How does a small helical protein grip a surface that is mostly oily but edged with charge? Nonpolar side chains must fit closely enough to displace water, while any polar group they bury needs a partner. That is the problem posed by this target, a DUF2867 domain-containing protein from Dysgonomonas. All structures and binding effects here are computed, and none is measured.

The target sequence is: MKIIQTPIPDDSLIRNYFPADYSDSFQCTFESDKDITPDDLLVAFWTKSPEWIGALFKIRNNLVKLVGLKGDKTDSQEIEDCIRNNIDTDLFKVVLKSENETIIRLSDKHLDAYLSAYIKNSGKEKTVSLITTVQMHNLLGHIYFYSICPFHKIVVKGMIKHTINQIR

The starting binder sequence is: DIRSILETMLRSLEFMLRFLRSGRSGASSSERRAMIDIIEDMMSRVRRMLDEVDRNGRIDNEDEFYQLAAEMMSLIFFAMSL

This is the structural model for those sequences.
């Protein structure tokens, strides 16, 4: 299974959120008889992720434990409800859906990030793109994102590989 | 490729550690201590993996490499929230 960096598809609705300071698109093509929607991709991406992705939440969970707050379970159902039913969460919110694409937004005071699960079906051939854009609001936003960027590329490729292996 | 990424992790962790120890981060005393402990553990793991790459030309555990990349992102996201 080969994951390549490509230009953002010309018909991606993530272009509604341009201009962006940073963007990338990672693409994988595979065969499947299953009917796979953009929502299916995002739900699998967040809820059927590899064991190592739990590290994204590890620091926050450790800090909650230290201050004596009761830990909340990571709630796969809450994430699935957000994606499928447009119910906002603290983590992200769905901003746009089409037949081929579901786009979520993650926001803080330093940057806005958009993530698109984009899929084209051509018979059994499925072409998936995971598209990221970032708008940076200030100097710290630039510093933070370019610190994240090499790790973002590694994590995204690993997650695409795992997600496709789960759903194909 | 992997060696370069591990070196970047180590340099980023060293910078974050110096920043936290300077007291300028805006984090509470308990948050700062917890982050320092996490960073020092990650630096130890990165150094071990650099040693593996130097001896063997590769790392033994790819899942640990992905985990460190995710931990780097989580650290930086938490720092952004301060």
């Amino acid at each position: 299974m080969k994951i390549i960096q490509t230009p953002i598809p010309d018909d991606s609705l993530i272009r509604n959120y341009f201009p962006a300071d940073y963007s990338d698109s990672f693409q994988c093509t595979f065969e499947s008889d299953k009917d796979i929607t953009p929502d299916d991709l995002l739900v699998a991406f967040w809820t059927k992720s590899p064991e190592w992705i739990g590290a994204l939440f590890k620091i926050r969970n450790n800090l909650v434990k230290l201050v004596g707050l009761k830990g909340d379970k990571t709630d796969s159902q809450e994430i699935e409800d957000c994606i499928r039913n447009n119910i906002d969460t603290d983590l992200f919110k769905v901003v746009l859906k089409s037949e081929n694409e579901t786009i979520i937004r993650l926001s803080d005071k330093h940057l806005d990030a958009y993530l698109s699960a984009y899929i084209k079906n051509s018979g059994k051939e499925k072409t998936v793109s995971l598209i990221t854009t970032v708008q940076m609001h200030n100097l710290l936003g630039h510093i933070y994102f370019y610190s994240i960027c090499p790790f973002h590329k590694i994590v995204v490729k690993g997650m695409i590989k795992h997600t496709i292996n789960q759903i194909r | 490729d992997i060696r370069s990424i591990l070196e970047t992790m180590l340099r980023s962790l060293e910078f974050m550690l110096r920043f936290l120890r300077s007291g300028r981060s805006g984090a509470s005393s308990s948050e700062r201590r917890a982050m320092i402990d996490i960073i020092e553990d990650m630096m130890s793991r990165v150094r071990r993996m650099l040693d593996e790459v130097d001896r063997n030309g590769r790392i033994d555990n790819e899942d640990e490499f992905y985990q460190l990349a995710a931990e780097m992102m989580s650290l930086i996201f938490f720092a952004m929230s301060l």

The binder's third helix makes most of the contact, lying against target residues that include Trp52, Leu56, Ile59, Tyr144, Ile148, Phe151 and Ile154. Each candidate makes one or more replacements in the binder and is compared with the best design so far, initially the starting one.

What does an added hydroxyl do in Phe65→Tyr, where the binder's third helix touches target Ile154?

Prediction: Binding is stronger, and Tyr65 is carried forward. The ring still meets Ile154, and binder Glu62 gains a salt bridge to target Lys161. The hydroxyl finds no target partner, so its effect may be indirect.

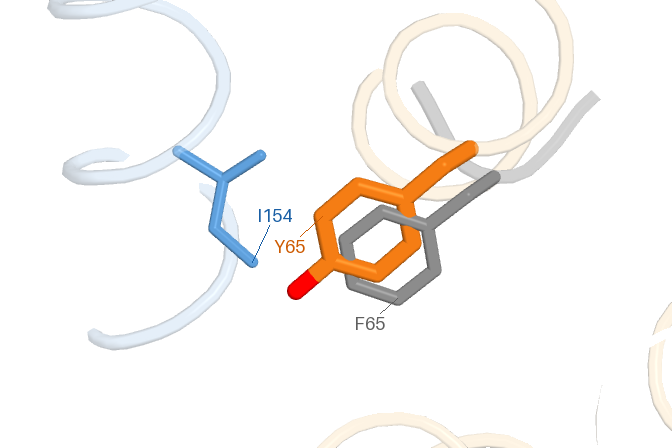
Phe65→Tyr beside target Ile154, with the old side chain gray, the new one orange and target residues blue. Here and below, any dashes link polar atoms that lie close in one sampled model; the text goes by what most predictions agree on, which may be fewer bonds.

Binder Ala69, also in the third helix, sits against target Phe151 and Ile154. What follows from Ala69→Leu?

Prediction: A large loss, and alanine stays. No reliable bound arrangement emerges. The likely explanation is that the methyl group already fills the available space.

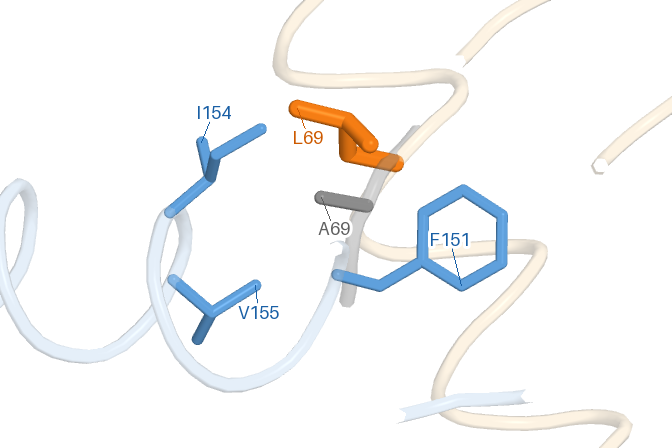
Ala69→Leu with target Phe151, Ile154 and Val155.

Binder Tyr66 spans target Trp52, Ile154 and Gly158. How does Tyr66→Gln fare?

Prediction: Affinity falls, so tyrosine is retained. Glutamine reaches Ile154 and Gly158 but not Trp52, which binder Asp63 also releases. Giving up that aromatic neighbor with nothing in exchange probably accounts for the loss.

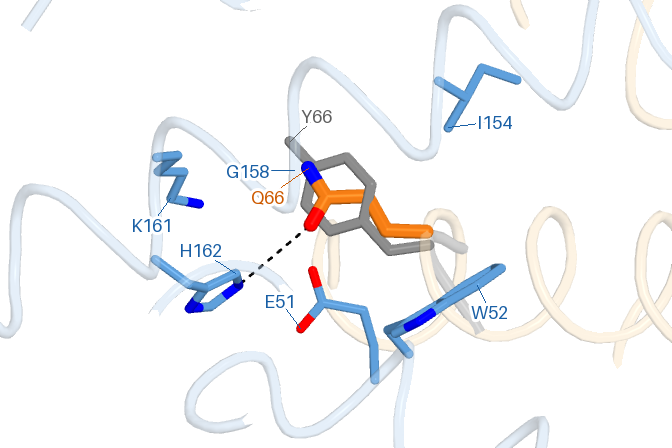
Tyr66→Gln with target Trp52, Ile154, Gly158 and Lys161.

Farther along the helix, binder Ile76 touches target Tyr144, Ser147, Ile148 and Phe151, while binder Phe77 touches Ile148. What about Ile76→Val with Phe77→Tyr?

Prediction: The pair comes out ahead, and both are kept. Val76 holds on to Tyr144 and Ile148, while Tyr77 meets Tyr144 and hydrogen-bonds to target Asp108. Binder Met73 gains a backbone hydrogen bond to Tyr144, though binder Met80 leaves target His110 and Leu111. The helix may seat better, but neither replacement can be credited alone.

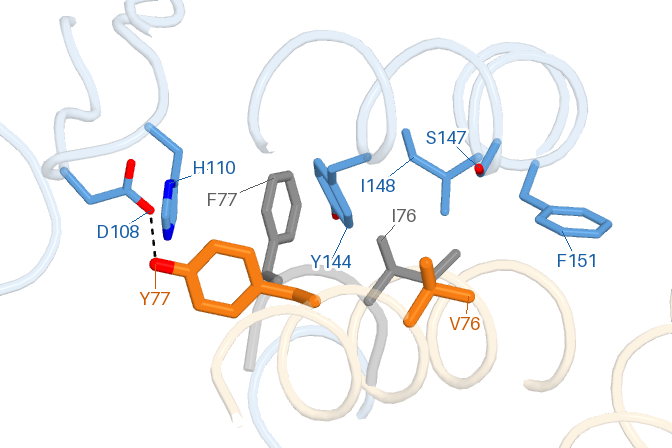
Ile76→Val and Phe77→Tyr with target Asp108, Tyr144 and Ile148.

Return to binder Tyr66, against target Trp52, Ile154 and Gly158. What does a positive charge do, in Tyr66→Lys?

Prediction: Binding is much weaker, and the candidate is dropped. The model cannot place the binder with confidence. Plausibly, lysine both sacrifices the ring's broad surface and is repelled by nearby target Lys161.

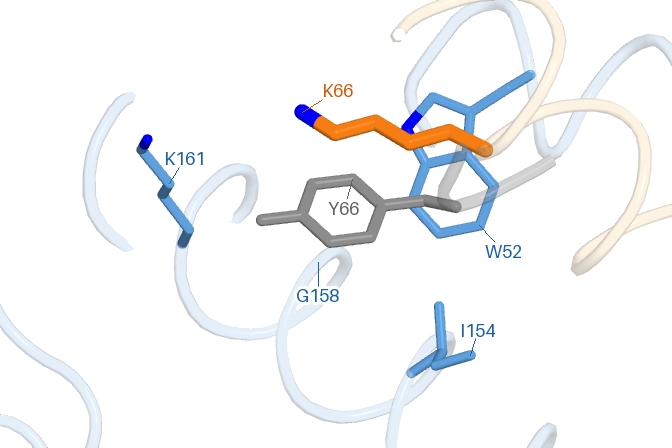
Tyr66→Lys with target Trp52, Ile154, Gly158 and Lys161.

Binder Met73 nestles among target Leu56, Ile148, Phe151, His152 and Val155, and binder Tyr77 bonds to target Asp108. What happens with Met73→Gln and Tyr77→Phe?

Prediction: Affinity falls sharply, and neither is kept. Gln73 retains only Leu56 and Ile148, while Phe77 stays near Asp108 and Tyr144 without the hydrogen bond. A polar amide in an oily pocket is a likely culprit, although the two effects are not separated.

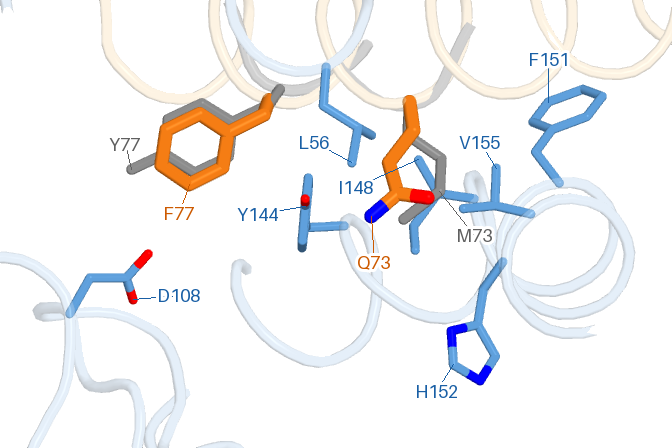
Met73→Gln and Tyr77→Phe with target Leu56, Asp108, Ile148 and Phe151.

In the binder's second helix, Glu31 grazes target Leu63 and Leu66, while in the third, Tyr65 touches target Ile154. How do Glu31→Arg and Tyr65→Phe compare?

Prediction: They come out behind and are set aside. Arg31 rests on Leu63 and Phe65 still meets Ile154, but binder Met73 loses target Leu56. The loss agrees with the earlier preference for Tyr65, though arginine may contribute.

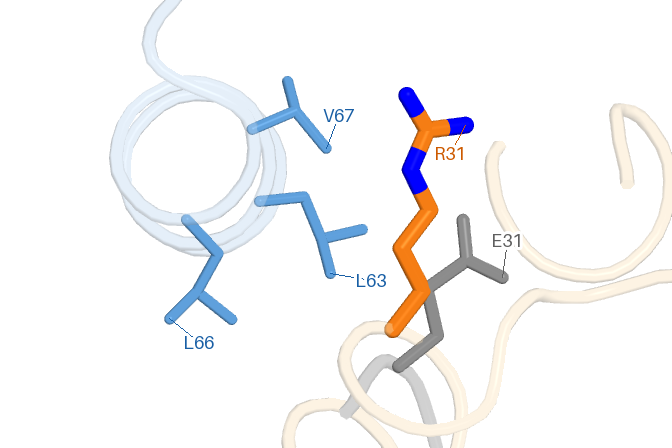
Glu31→Arg with target Leu63, Leu66 and Val67.

Now take Glu31→Tyr, Gln67→Ala, Leu75→Val and Tyr77→Leu. The old side chains respectively skim target Leu63 and Leu66, touch Trp52, touch Ile59, and bond to Asp108. What is the net effect?

Prediction: Binding is about the same, and the best design so far stands. Tyr31 meets target Leu63 and Val67, and Ala67 keeps Trp52. Val75 loses steady contact, while Leu77 touches Tyr144 without bonding to Asp108. Gains may offset losses, and that hydrogen bond appears dispensable in this combination.

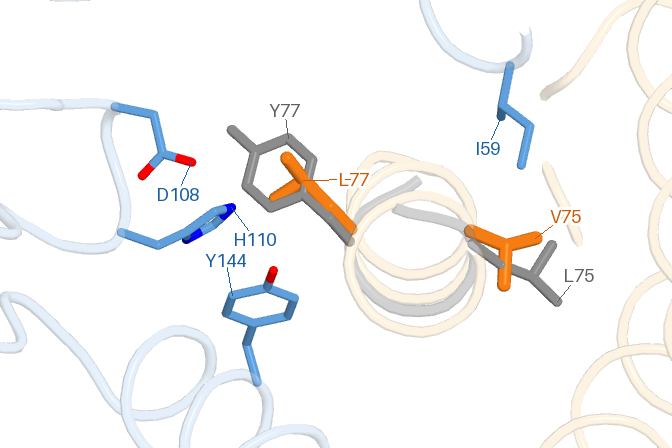
Tyr77→Leu and Leu75→Val with target Ile59, Asp108 and Tyr144.

Binder Ser12, in the first helix, has no steady partner, and Glu31 brushes target Leu63 and Leu66. Binder Asp63 touches target Trp52, and Met80 touches target Ile143 and Tyr144. What comes of Ser12→Gln, Glu31→Val, Asp63→Lys and Met80→Ile?

Prediction: A gain, and all four are carried forward. Gln12 hydrogen-bonds to the backbone of target Ser147 and touches Phe151. Lys63 forms a salt bridge with target Glu51, and Ile80 fits against target His110, Leu140 and Tyr144. Val31 remains marginal. Binder Ser74 also gains a hydrogen bond to the backbone of target Arg60. Any of the new contacts could contribute.

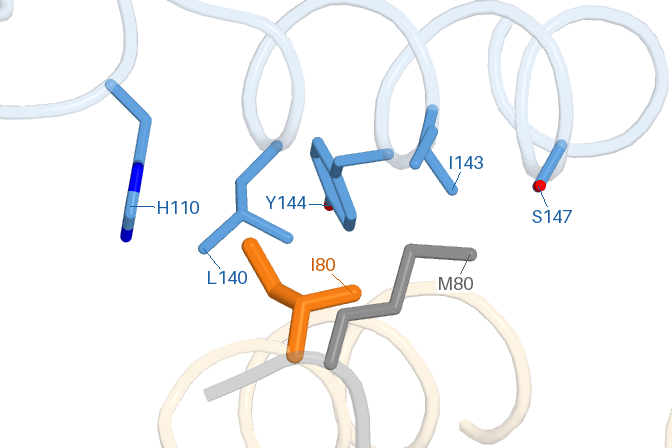
Met80→Ile with target His110, Leu140, Ile143 and Tyr144.

Binder Val31 lightly contacts target Leu63, Leu66 and Val67, and binder Lys63 pairs with target Glu51 beside Trp52. What do Val31→Asn and Lys63→Glu do?

Prediction: Affinity hardly moves, and neither is adopted. Asn31 only grazes target Leu63. Glu63 loses the salt bridge but keeps Trp52, suggesting that the charge pair contributes little, perhaps because water competes for it.

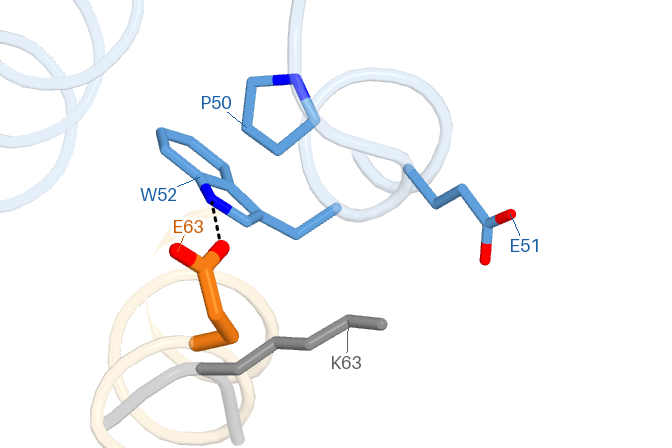
Lys63→Glu with target Pro50, Glu51 and Trp52.

What about Val31→Glu at that same lightly touching position, together with Met72→Leu, where the binder meets target Phe151?

Prediction: Binding is weaker, so both are discarded. Glu31 has no steady contact, Leu72 still meets Phe151, and binder Ser74 loses its bond to target Arg60. That bond also vanished in the previous candidate without evident cost, so the contacts leave this loss unexplained.

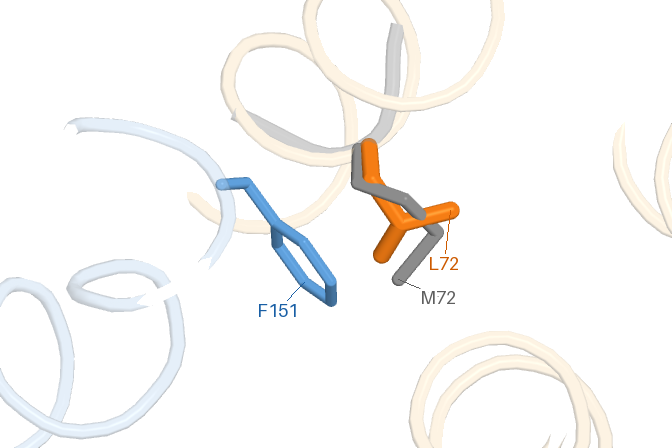
Met72→Leu beside target Phe151.

Binder Ala27 lies in a loop without steady target contact, and binder Lys63 pairs with target Glu51. How does Ala27→Leu with Lys63→Glu turn out?

Prediction: There is no clear change, and the best design so far remains. Leu27 finds no partner, and Glu63 touches target Trp52 without the salt bridge. Again, the charge at this position seems to matter little.

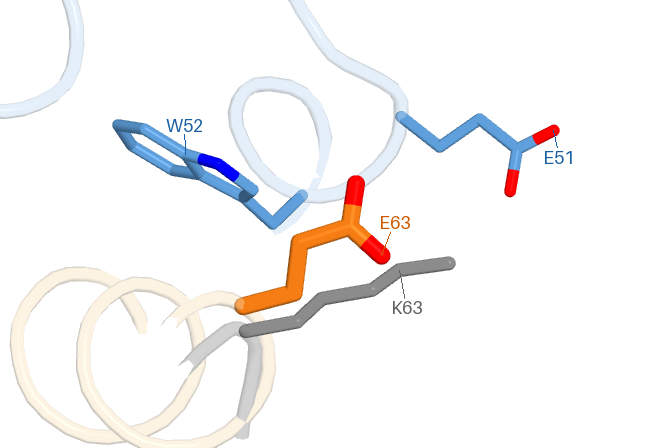
Lys63→Glu with target Glu51 and Trp52.

Consider Met9→Phe, Met42→Leu, Glu62→Gln and Met73→Val. Binder Met9 touches target Phe151, Met42 grazes target Ile59, Glu62 pairs with target Lys161, and Met73 fills the pocket between target Leu56 and His152. What results?

Prediction: A large loss, and none is retained. Phe9 adds target Ile154, but Leu42 and Gln62 have no steady contacts. Val73 loses target His152, Val155 and the backbone bond to Tyr144. A short, branched side chain probably underfills the pocket, though the lost salt bridge may also count.

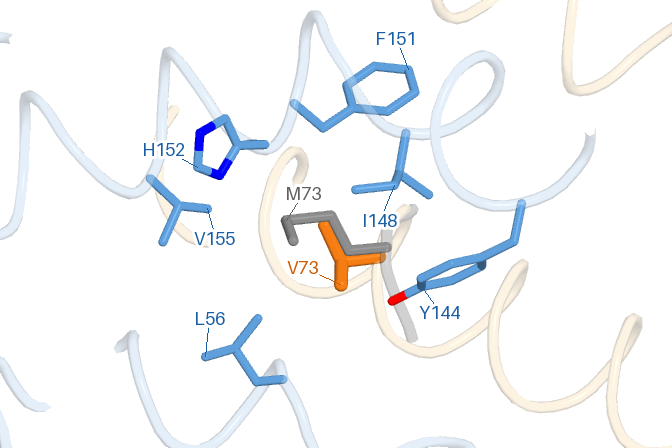
Met73→Val with target Leu56, Ile148, Phe151, His152 and Val155.

Binder Tyr66 still lies across target Trp52, Ile154 and Gly158. What does a negative charge do, in Tyr66→Glu?

Prediction: Binding is roughly unchanged, and tyrosine stays. Glutamate keeps Trp52 and Ile154, forms a salt bridge with target Lys161 and hydrogen-bonds to target His162. These polar partners probably compensate for the ring, which would explain why glutamate fares better than glutamine or lysine.

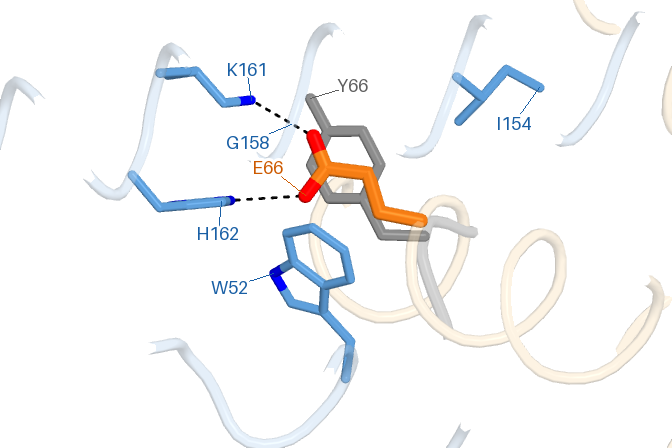
Tyr66→Glu with target Trp52, Ile154, Lys161 and His162.

Suppose aromatic rings enter through Ile38→Trp, Lys63→Phe, Gln67→Phe and Met73→Tyr. Binder Ile38 touches target Ile59, Lys63 and Gln67 touch target Trp52, and Met73 occupies its pocket. How does the interface respond?

Prediction: Affinity drops steeply, and the set is rejected. Trp38 moves to target Asn62 and Leu66, and both phenylalanines lose Trp52. Tyr73 hydrogen-bonds to target His152 but loses Leu56, as does binder Ala70. The combined bulk may push the helix out of place.

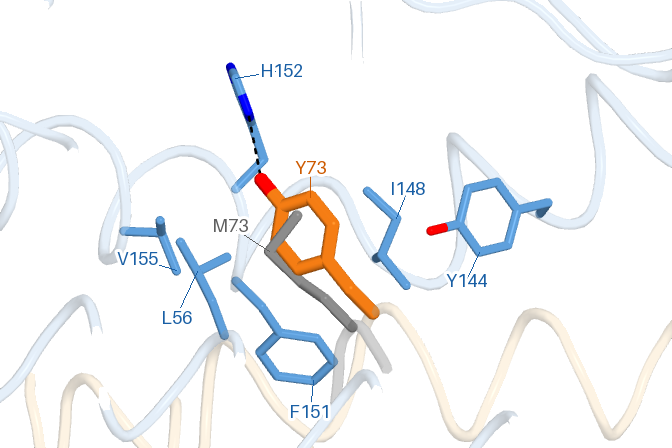
Met73→Tyr with target Leu56, Ile148, Phe151 and His152.

Binder Ala34 skims target Leu63 and Leu66, Tyr66 spans target Trp52, Ile154 and Gly158, Met72 meets target Phe151, and Phe78 meets target Leu63. What follows from Ala34→Val, Tyr66→His, Met72→Ala and Phe78→Leu?

Prediction: The candidate comes out far behind and is dropped. Val34 touches target Leu66, and Ala72 and Leu78 keep their partners, but His66 retains only Trp52. Binder Gln12 also loses its hydrogen bond. Shrinking several side chains at once probably leaves too little surface buried.

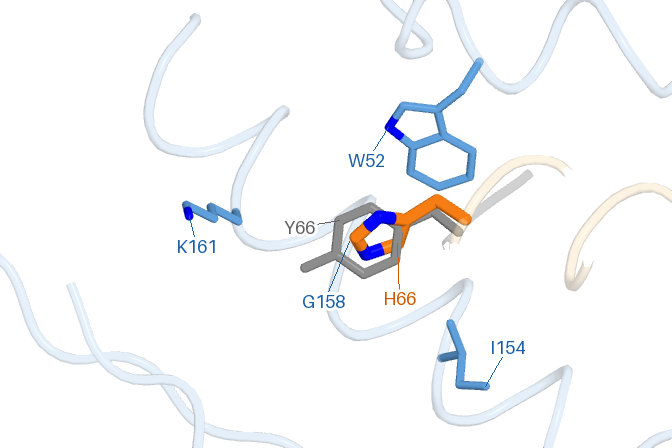
Tyr66→His with target Trp52, Ile154, Gly158 and Lys161.

Binder Ala69 faces target Phe151 and Ile154, and binder Val76 faces target Tyr144 and Ile148. What about Ala69→Met with Val76→Glu?

Prediction: Binding is far weaker, and neither is kept. No dependable bound structure is found. Methionine may crowd position 69, as leucine seemed to, while glutamate would put a charge against nonpolar surface. Either could be responsible.

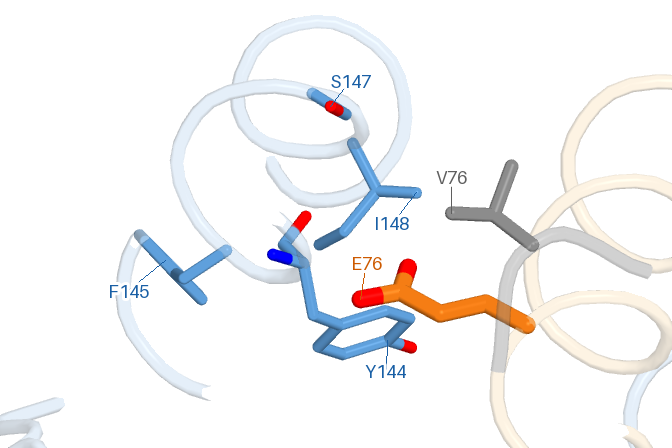
Val76→Glu laid onto the earlier design's pose, with target Tyr144, Phe145, Ser147 and Ile148.

The best design overall carries Ser12→Gln, Glu31→Val, Asp63→Lys, Phe65→Tyr, Ile76→Val, Phe77→Tyr and Met80→Ile. Its predicted binding is much stronger than that of the starting design, and its interface is modelled with confidence.

Its sequence is: DIRSILETMLRQLEFMLRFLRSGRSGASSSVRRAMIDIIEDMMSRVRRMLDEVDRNGRIDNEKEYYQLAAEMMSLVYFAISL

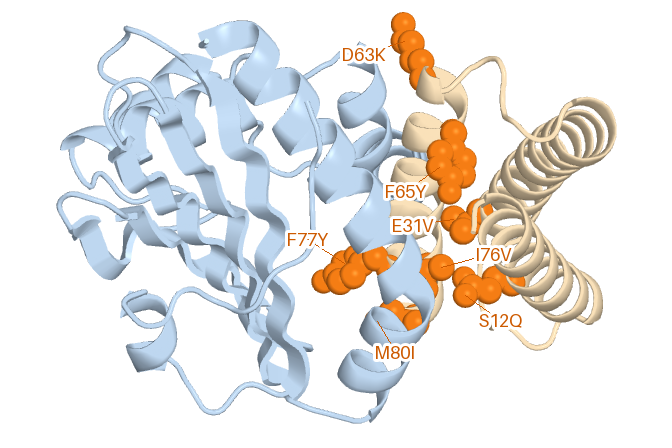
The whole final complex, with the target pale blue, the binder pale orange and side chains that differ from the start as orange spheres.

What, then, does this target want from a binder? The predictions favor a closely seated helix with small Ala69 against target Phe151 and Ile154, and flexible, nonpolar Met73 in the pocket between target Leu56 and His152. Every candidate that altered either had a large predicted loss, though position 73 was never changed alone. At binder position 66, they favor tyrosine across target Trp52 and Ile154, or glutamate that also pairs with target Lys161. Tyrosine is preferred to phenylalanine at position 65.

As parts of combined replacements, the predictions also favor nonpolar Val76 and Ile80 near target Tyr144, Tyr77 toward target Asp108, and Gln12 reaching the backbone of target Ser147. Binder position 63 accepts either charge. What they suggest avoiding is bulk at position 69, glutamine or lysine at 66, a polar, short or bulky substitute at 73, and probably a charge at 76.